The target was the MmcQ-like protein, with this sequence: MKPHEYPAVEALLLDQVGATSDMPFGPEVICYRVCGKIFAILAWQDSPMNLNLKCEPGRAMLLREQFAAIKPGYHMNKKHWNTLTLDGSLPLDFIREEIHHSYERVVAGLKKSERESLKGPRA

The starting binder was a nanobody, numbered sequentially along its chain: EVQLVESGGGVVQPGGSLRLSCAASGFTIGRYAMYWYRQAAGIERELIAAILSSGITLYVDSVKGRFTISRDNSENTMYLQMNSLRAEDTGLYYCAREINTLLESGVEEDDFLSWGQGTLVTVSS

A model of the two together, with the target as the first chain:
Amino acid sequence: MKPHEYPAVEALLLDQVGATSDMPFGPEVICYRVCGKIFAILAWQDSPMNLNLKCEPGRAMLLREQFAAIKPGYHMNKKHWNTLTLDGSLPLDFIREEIHHSYERVVAGLKKSERESLKGPRA
Amino acid sequence: EVQLVESGGGVVQPGGSLRLSCAASGFTIGRYAMYWYRQAAGIERELIAAILSSGITLYVDSVKGRFTISRDNSENTMYLQMNSLRAEDTGLYYCAREINTLLESGVEEDDFLSWGQGTLVTVSS
């Protein structure tokens, strides 16, 4: 199977409302944030790439059992984070869904004023 | 505005079958991850099955091969087909939807799901 490509994966990540990115640990890893909080970490220079996403614990456990490409979060809280190996075995629409799920988990933990700022430019 | 209404519960003998329904209003079920939870007496609600917006289905080991989650987007309804029922399947069954924090107000950090009222399944001889 053909691994997923960096431009396609980054587009899904940056499509989340208010998403920004930075490289606090050097160029090998990109952090994606909403209101300063990380919702995804992409090891974009790995072959295949690895993507860390936050996930509801019950869902995370079931996903790990069903998909070989999904493992407990590398260097992250293993209860709340998964690492997805983007080797082509996970459909792109599933990856989009997991990205949005991670984004929503992080947004739910934001202050009310921060959540309100994400609803529109004139919020 | 978001409403989830479970139905199809009842009393059944071990080895029997039931089909639960979760009728949704106020949103399109195909756009959200949807879940079935169950709660036995004296136990916290447990996730037993999920259908993701992508169509991927997930099950806990205790129901794999016996339960099938599905949805019918034209009827805006999710289902749980329960076969080979056992006494330990007795409980109150809830459907749930993921909350979209950008579209919904009053969401607290621990409130991740919208819930129905539940439907009772009793497996007894």

Every structure and effect described here was computed, and none was measured in the laboratory.

## Mutant 1: I56L

Once I56L was introduced, the predicted interaction weakened greatly. In the parent, the best design at that point, Ile56 of CDR2 lay against target Phe67 and Phe94. The mutant could not be placed reliably on the target. Leucine is the same size as isoleucine but branches farther from the backbone, so shape probably mattered against these aromatic rings. Ile56 was kept.

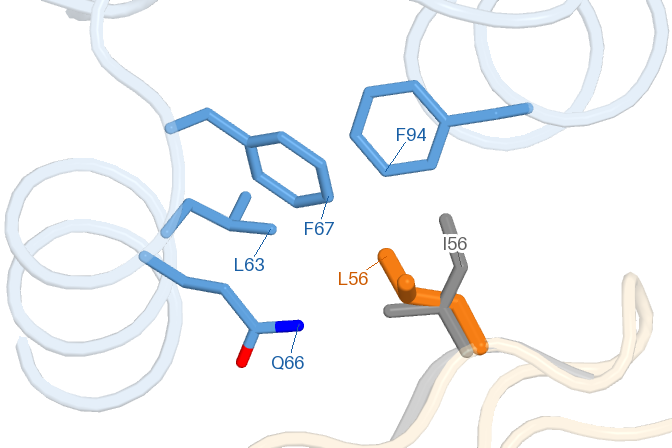
I56L is shown with the old side chain in gray, the new one in orange, and target Leu63, Gln66, Phe67 and Phe94 in blue. In every panel, a dashed line is a polar contact in that particular model; the discussion ignores those that don't recur across predictions.

## Mutant 2: L58F

What L58F did to predicted binding was weaken it severely. Leu58 of CDR2 had nestled against Leu62, Leu63 and Gln66 on a target helix, whereas the mutant had no dependable binding geometry. Both side chains are hydrophobic, which suggests that the larger, rigid ring did not fit. The parent was retained.

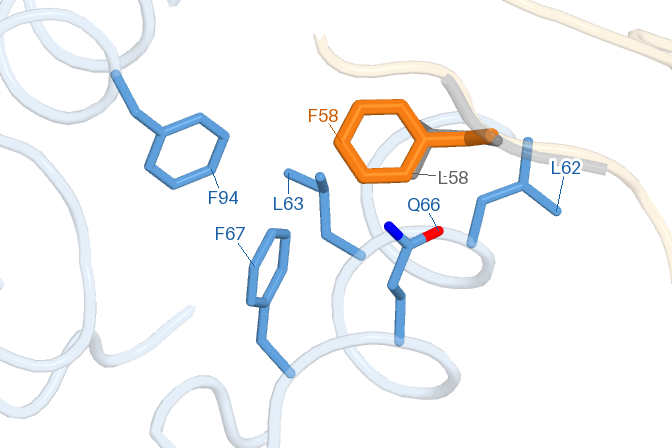
L58F is shown with target Leu62, Leu63, Gln66, Phe67 and Phe94.

## Mutant 3: D111E

For D111E, predicted affinity went up. Neither acid made a stable target contact from this CDR3 position, but its neighbours' contacts changed. Binder Leu102 gained packing against target Tyr103, binder Glu104 a backbone hydrogen bond to target Lys119, and binder Asp110 a backbone-to-backbone bond with target Ala108. Binder Thr101 and Phe112 lost their packing against target Ala108 and Glu56, respectively. The extra methylene may have acted indirectly, by resettling the loop. This mutant became the parent.

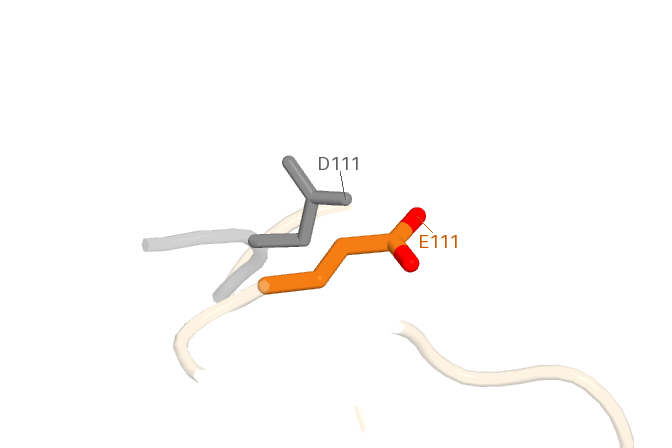
D111E is shown with no target residue close enough to draw.

## Mutant 4: E104Q

With E104Q in place, the modelled interaction weakened. Glu104 of CDR3 had formed a backbone hydrogen bond to target Lys119, which the glutamine only grazed. The bond between binder Asp110 and target Ala108 also disappeared. Glutamine keeps the size but removes the charge, so attraction to the lysine may have helped position the loop. The mutation was dropped.

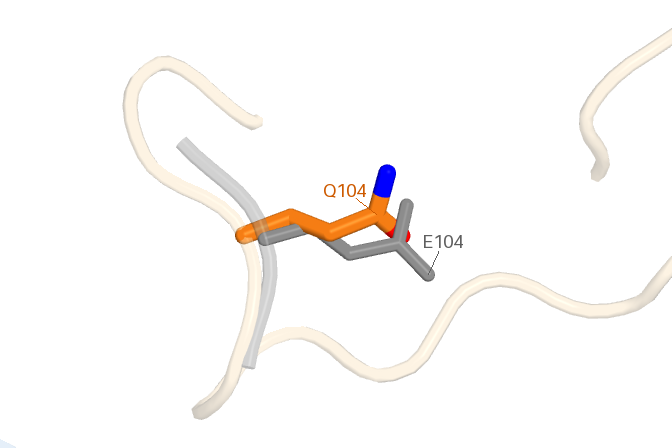
E104Q is shown with no target residue within drawing range.

## Mutant 5: T57I

The effect of T57I was to strengthen predicted binding. This CDR2 residue made a backbone hydrogen bond to target Gln66 both before and after, so the contacts did not explain the gain. The mutant, carrying D111E+T57I, became the parent.

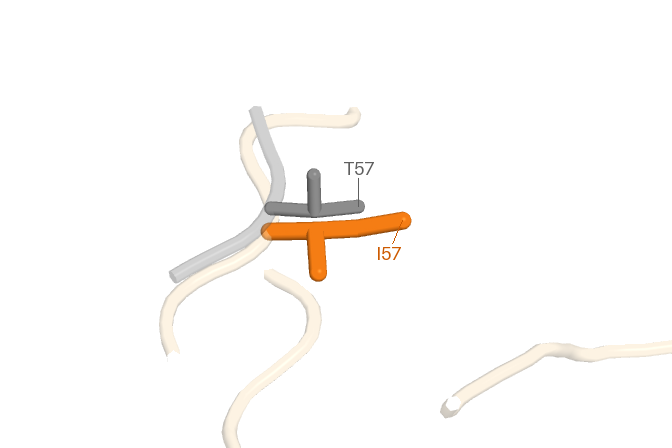
T57I is shown with no target residue near enough to include.

## Mutant 6: L58F

For L58F in the new parent, predicted affinity fell sharply. Binder Leu58 had still rested on target Leu62, Leu63 and Gln66, and phenylalanine again left no trustworthy bound arrangement. The same result in two backgrounds pointed to a local limit on size or shape. Leu58 stayed.

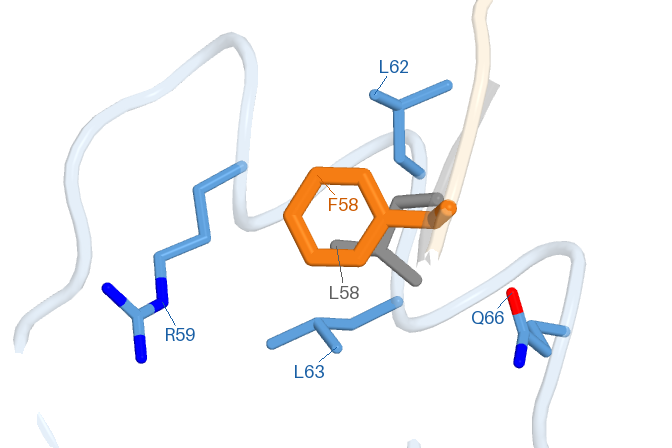
L58F is shown with target Arg59, Leu62, Leu63 and Gln66.

## Mutant 7: F112Y

Once F112Y was introduced, the predicted interaction persisted almost unaltered. Phe112 of CDR3 lay against target Arg105 and Ala108, while tyrosine kept Arg105 and exchanged Ala108 for target Glu56. The shared ring probably supplied the useful packing, with little added by the hydroxyl. The parent was kept.

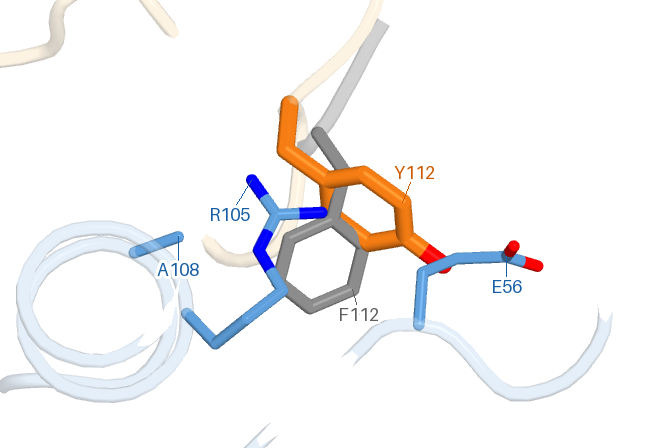
F112Y is shown with target Glu56, Arg105 and Ala108.

## Mutant 8: I56V

I56V left computed binding about as it was. Although one carbon smaller, valine preserved the CDR2 contacts with target Phe67 and Phe94. Valine and isoleucine both branch at the β-carbon, unlike leucine, so branching appeared to matter more than volume here. Ile56 remained.

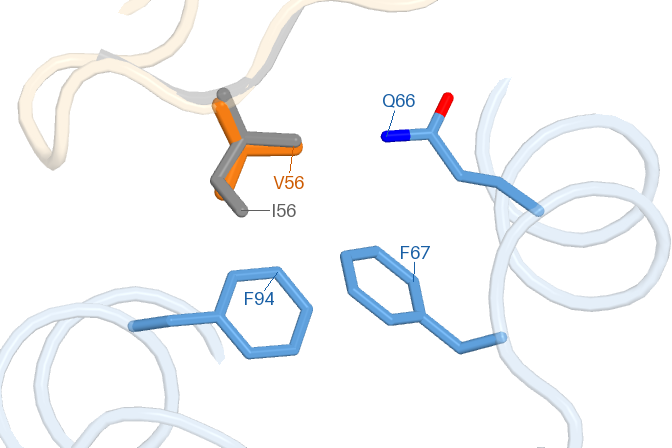
I56V is shown with target Gln66, Phe67 and Phe94.

## Mutant 9: Y59D

For Y59D, predicted affinity was essentially flat. Tyrosine and aspartate each only brushed target Leu62 from this CDR2 position. Such marginal contact probably explains why a large change in chemistry was tolerated. The mutation was not carried forward.

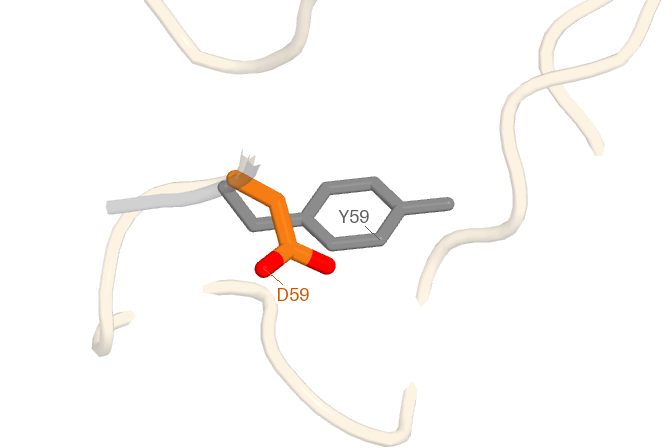
Y59D is shown with no target residue close enough to draw.

## Mutant 10: S54F

With S54F in place, the modelled interaction became much weaker. Ser54 of CDR2 had sat against target Asp93 and Phe94 and hydrogen-bonded to target Glu97 through both backbone and side chain. Phenylalanine touched Asp93 and Glu97 but lost Phe94 and both bonds. Its rigid ring may have pushed the backbone away from the carboxylate. Ser54 was retained.

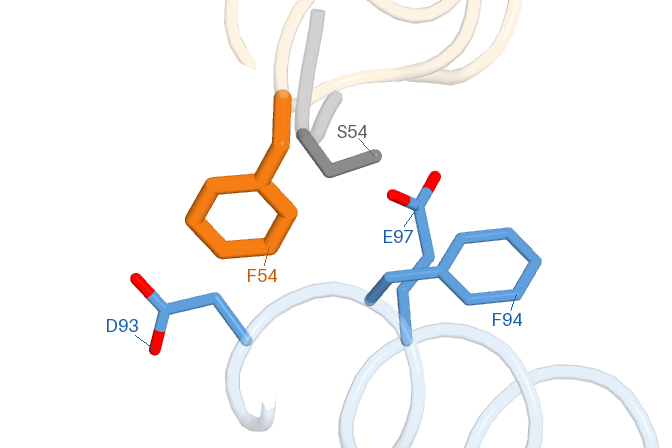
S54F is shown with target Asp93, Phe94 and Glu97.

## Mutant 11: V107E

What V107E did to predicted binding was weaken it. Val107 of CDR3 had only skimmed target Arg115, and glutamate formed a salt bridge with target Lys112. However, binder Leu102 lost its packing against target Tyr103, and binder Glu104 its backbone bond to target Lys119. The new ion pair may have drawn the loop away from more valuable contacts. The parent stood.

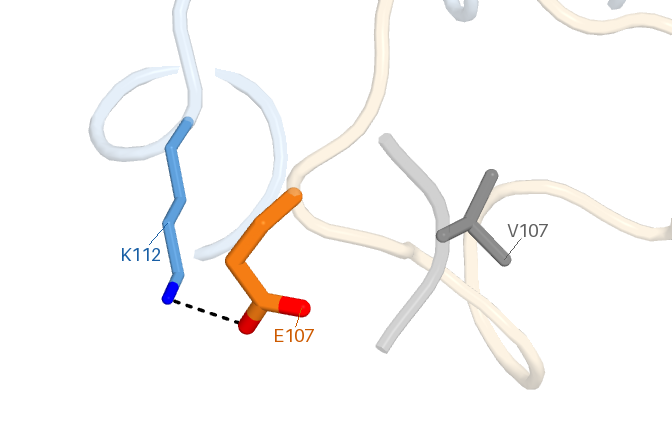
V107E is shown with target Lys112, the old binder being overlaid on the new pose.

## Mutant 12: D110G

For D110G, predicted affinity rose. This CDR3 position kept its backbone-to-backbone hydrogen bond with target Ala108, which required no side chain. Nearby, binder Phe112 left Ala108 and gained packing against target Glu56 and His101. Glycine permits more backbone angles and may have let the ring settle better. The mutant, carrying D111E+T57I+D110G, became the parent.

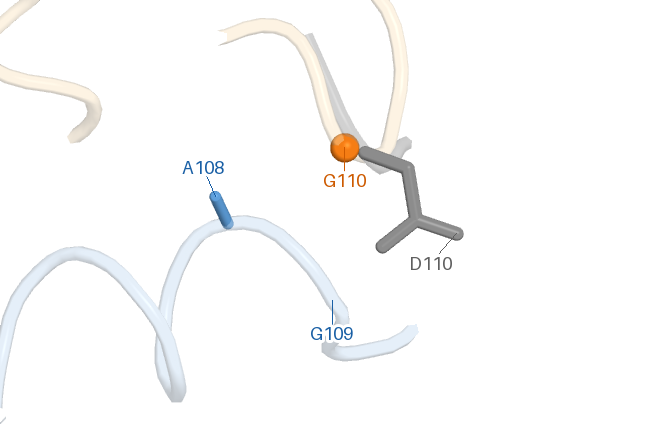
D110G is shown with target Ala108 and Gly109.

## Mutant 13: E104Y

Once E104Y was introduced, the predicted interaction weakened greatly. In this parent, binder Glu104 only grazed target Lys119, and tyrosine found no lasting contact. Elsewhere in CDR3, Thr101 and Leu102 both lost target Val107, and Thr101 exchanged target Arg115 for target Ala108. A new backbone hydrogen bond from binder Val107 to target Arg115 did not compensate. Together with E104Q, this suggested that the glutamate supported the loop's position, and it was kept.

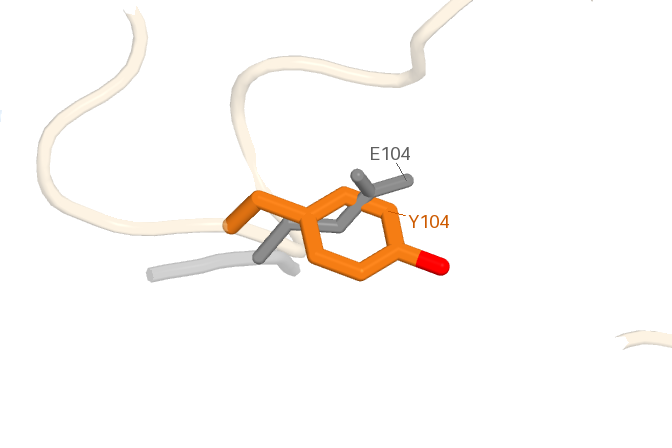
E104Y is shown with no target residue within drawing range.

## Mutant 14: S54M

S54M left modelled binding roughly unchanged. Methionine lay against target Asp93, Phe94 and Glu97 and kept the backbone hydrogen bond to Glu97. The serine's side-chain bond was lost, as was the contact between binder Leu52 and target Arg59. The hydroxyl thus seemed replaceable, and flexible methionine apparently preserved a backbone position that phenylalanine could not. Ser54 stayed.

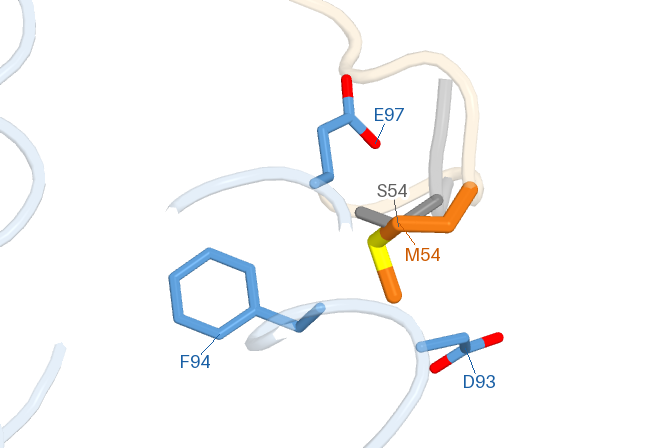
S54M is shown with target Asp93, Phe94 and Glu97.

## Mutant 15: L102Y

For L102Y, predicted affinity went down. Leu102 of CDR3 had fitted among target Tyr103, Val107, Leu118 and Lys119, whereas tyrosine packed only against target Val17, in a loop. The larger, more polar side chain probably could not occupy that mostly hydrophobic site. The mutation was dropped.

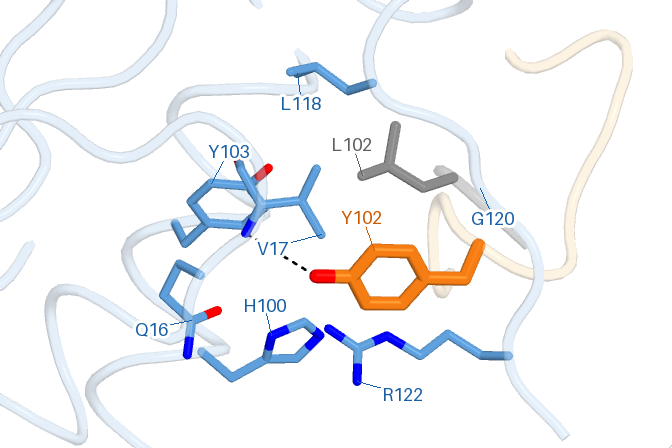
L102Y is shown with target residues including Val17, His100, Tyr103 and Leu118.

## What the predictions favored

The best design carried T57I+D110G+D111E. Its interface was modelled with confidence, and it was predicted to bind far better than the starting nanobody.

Its sequence was: EVQLVESGGGVVQPGGSLRLSCAASGFTIGRYAMYWYRQAAGIERELIAAILSSGIILYVDSVKGRFTISRDNSENTMYLQMNSLRAEDTGLYYCAREINTLLESGVEEGEFLSWGQGTLVTVSS

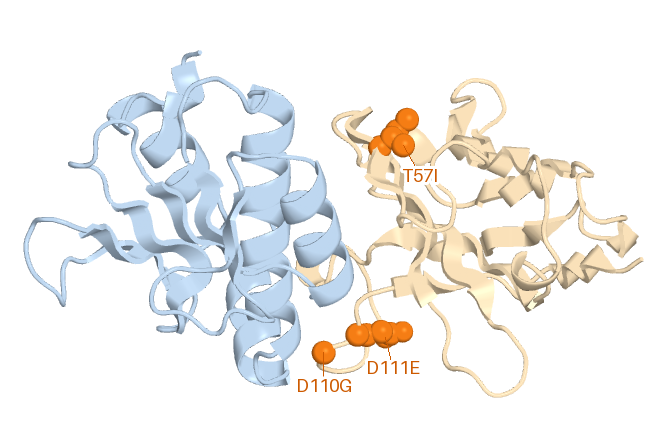
The final complex is shown with the target in pale blue, the binder in pale orange, and T57I+D110G+D111E as orange spheres.

In CDR2, the predictions favored a β-branched hydrophobic residue at position 56 against target Phe67 and Phe94, leucine at 58 against target Leu62, Leu63 and Gln66, and isoleucine over threonine at 57. At 54, serine or methionine preserved the backbone bond to target Glu97. Binder Ser53 also bonded to Glu97, and binder Tyr35 and Glu98 engaged target Arg59 through a hydrogen bond and a salt bridge, although these positions were not varied.

In CDR3, they favored leucine at 102 beside target Tyr103 and Leu118, and accepted either aromatic ring tried at 112 against target Arg105. Binder Glu104, Gly110 and Glu111 were also preferred, probably for their effect on loop shape.

The binder changes to avoid, as judged by predicted binding, were leucine at 56, aromatic rings at 54, 58 or 102, glutamine or tyrosine at 104, and glutamate at 107, whose salt bridge came with the loss of neighbouring contacts.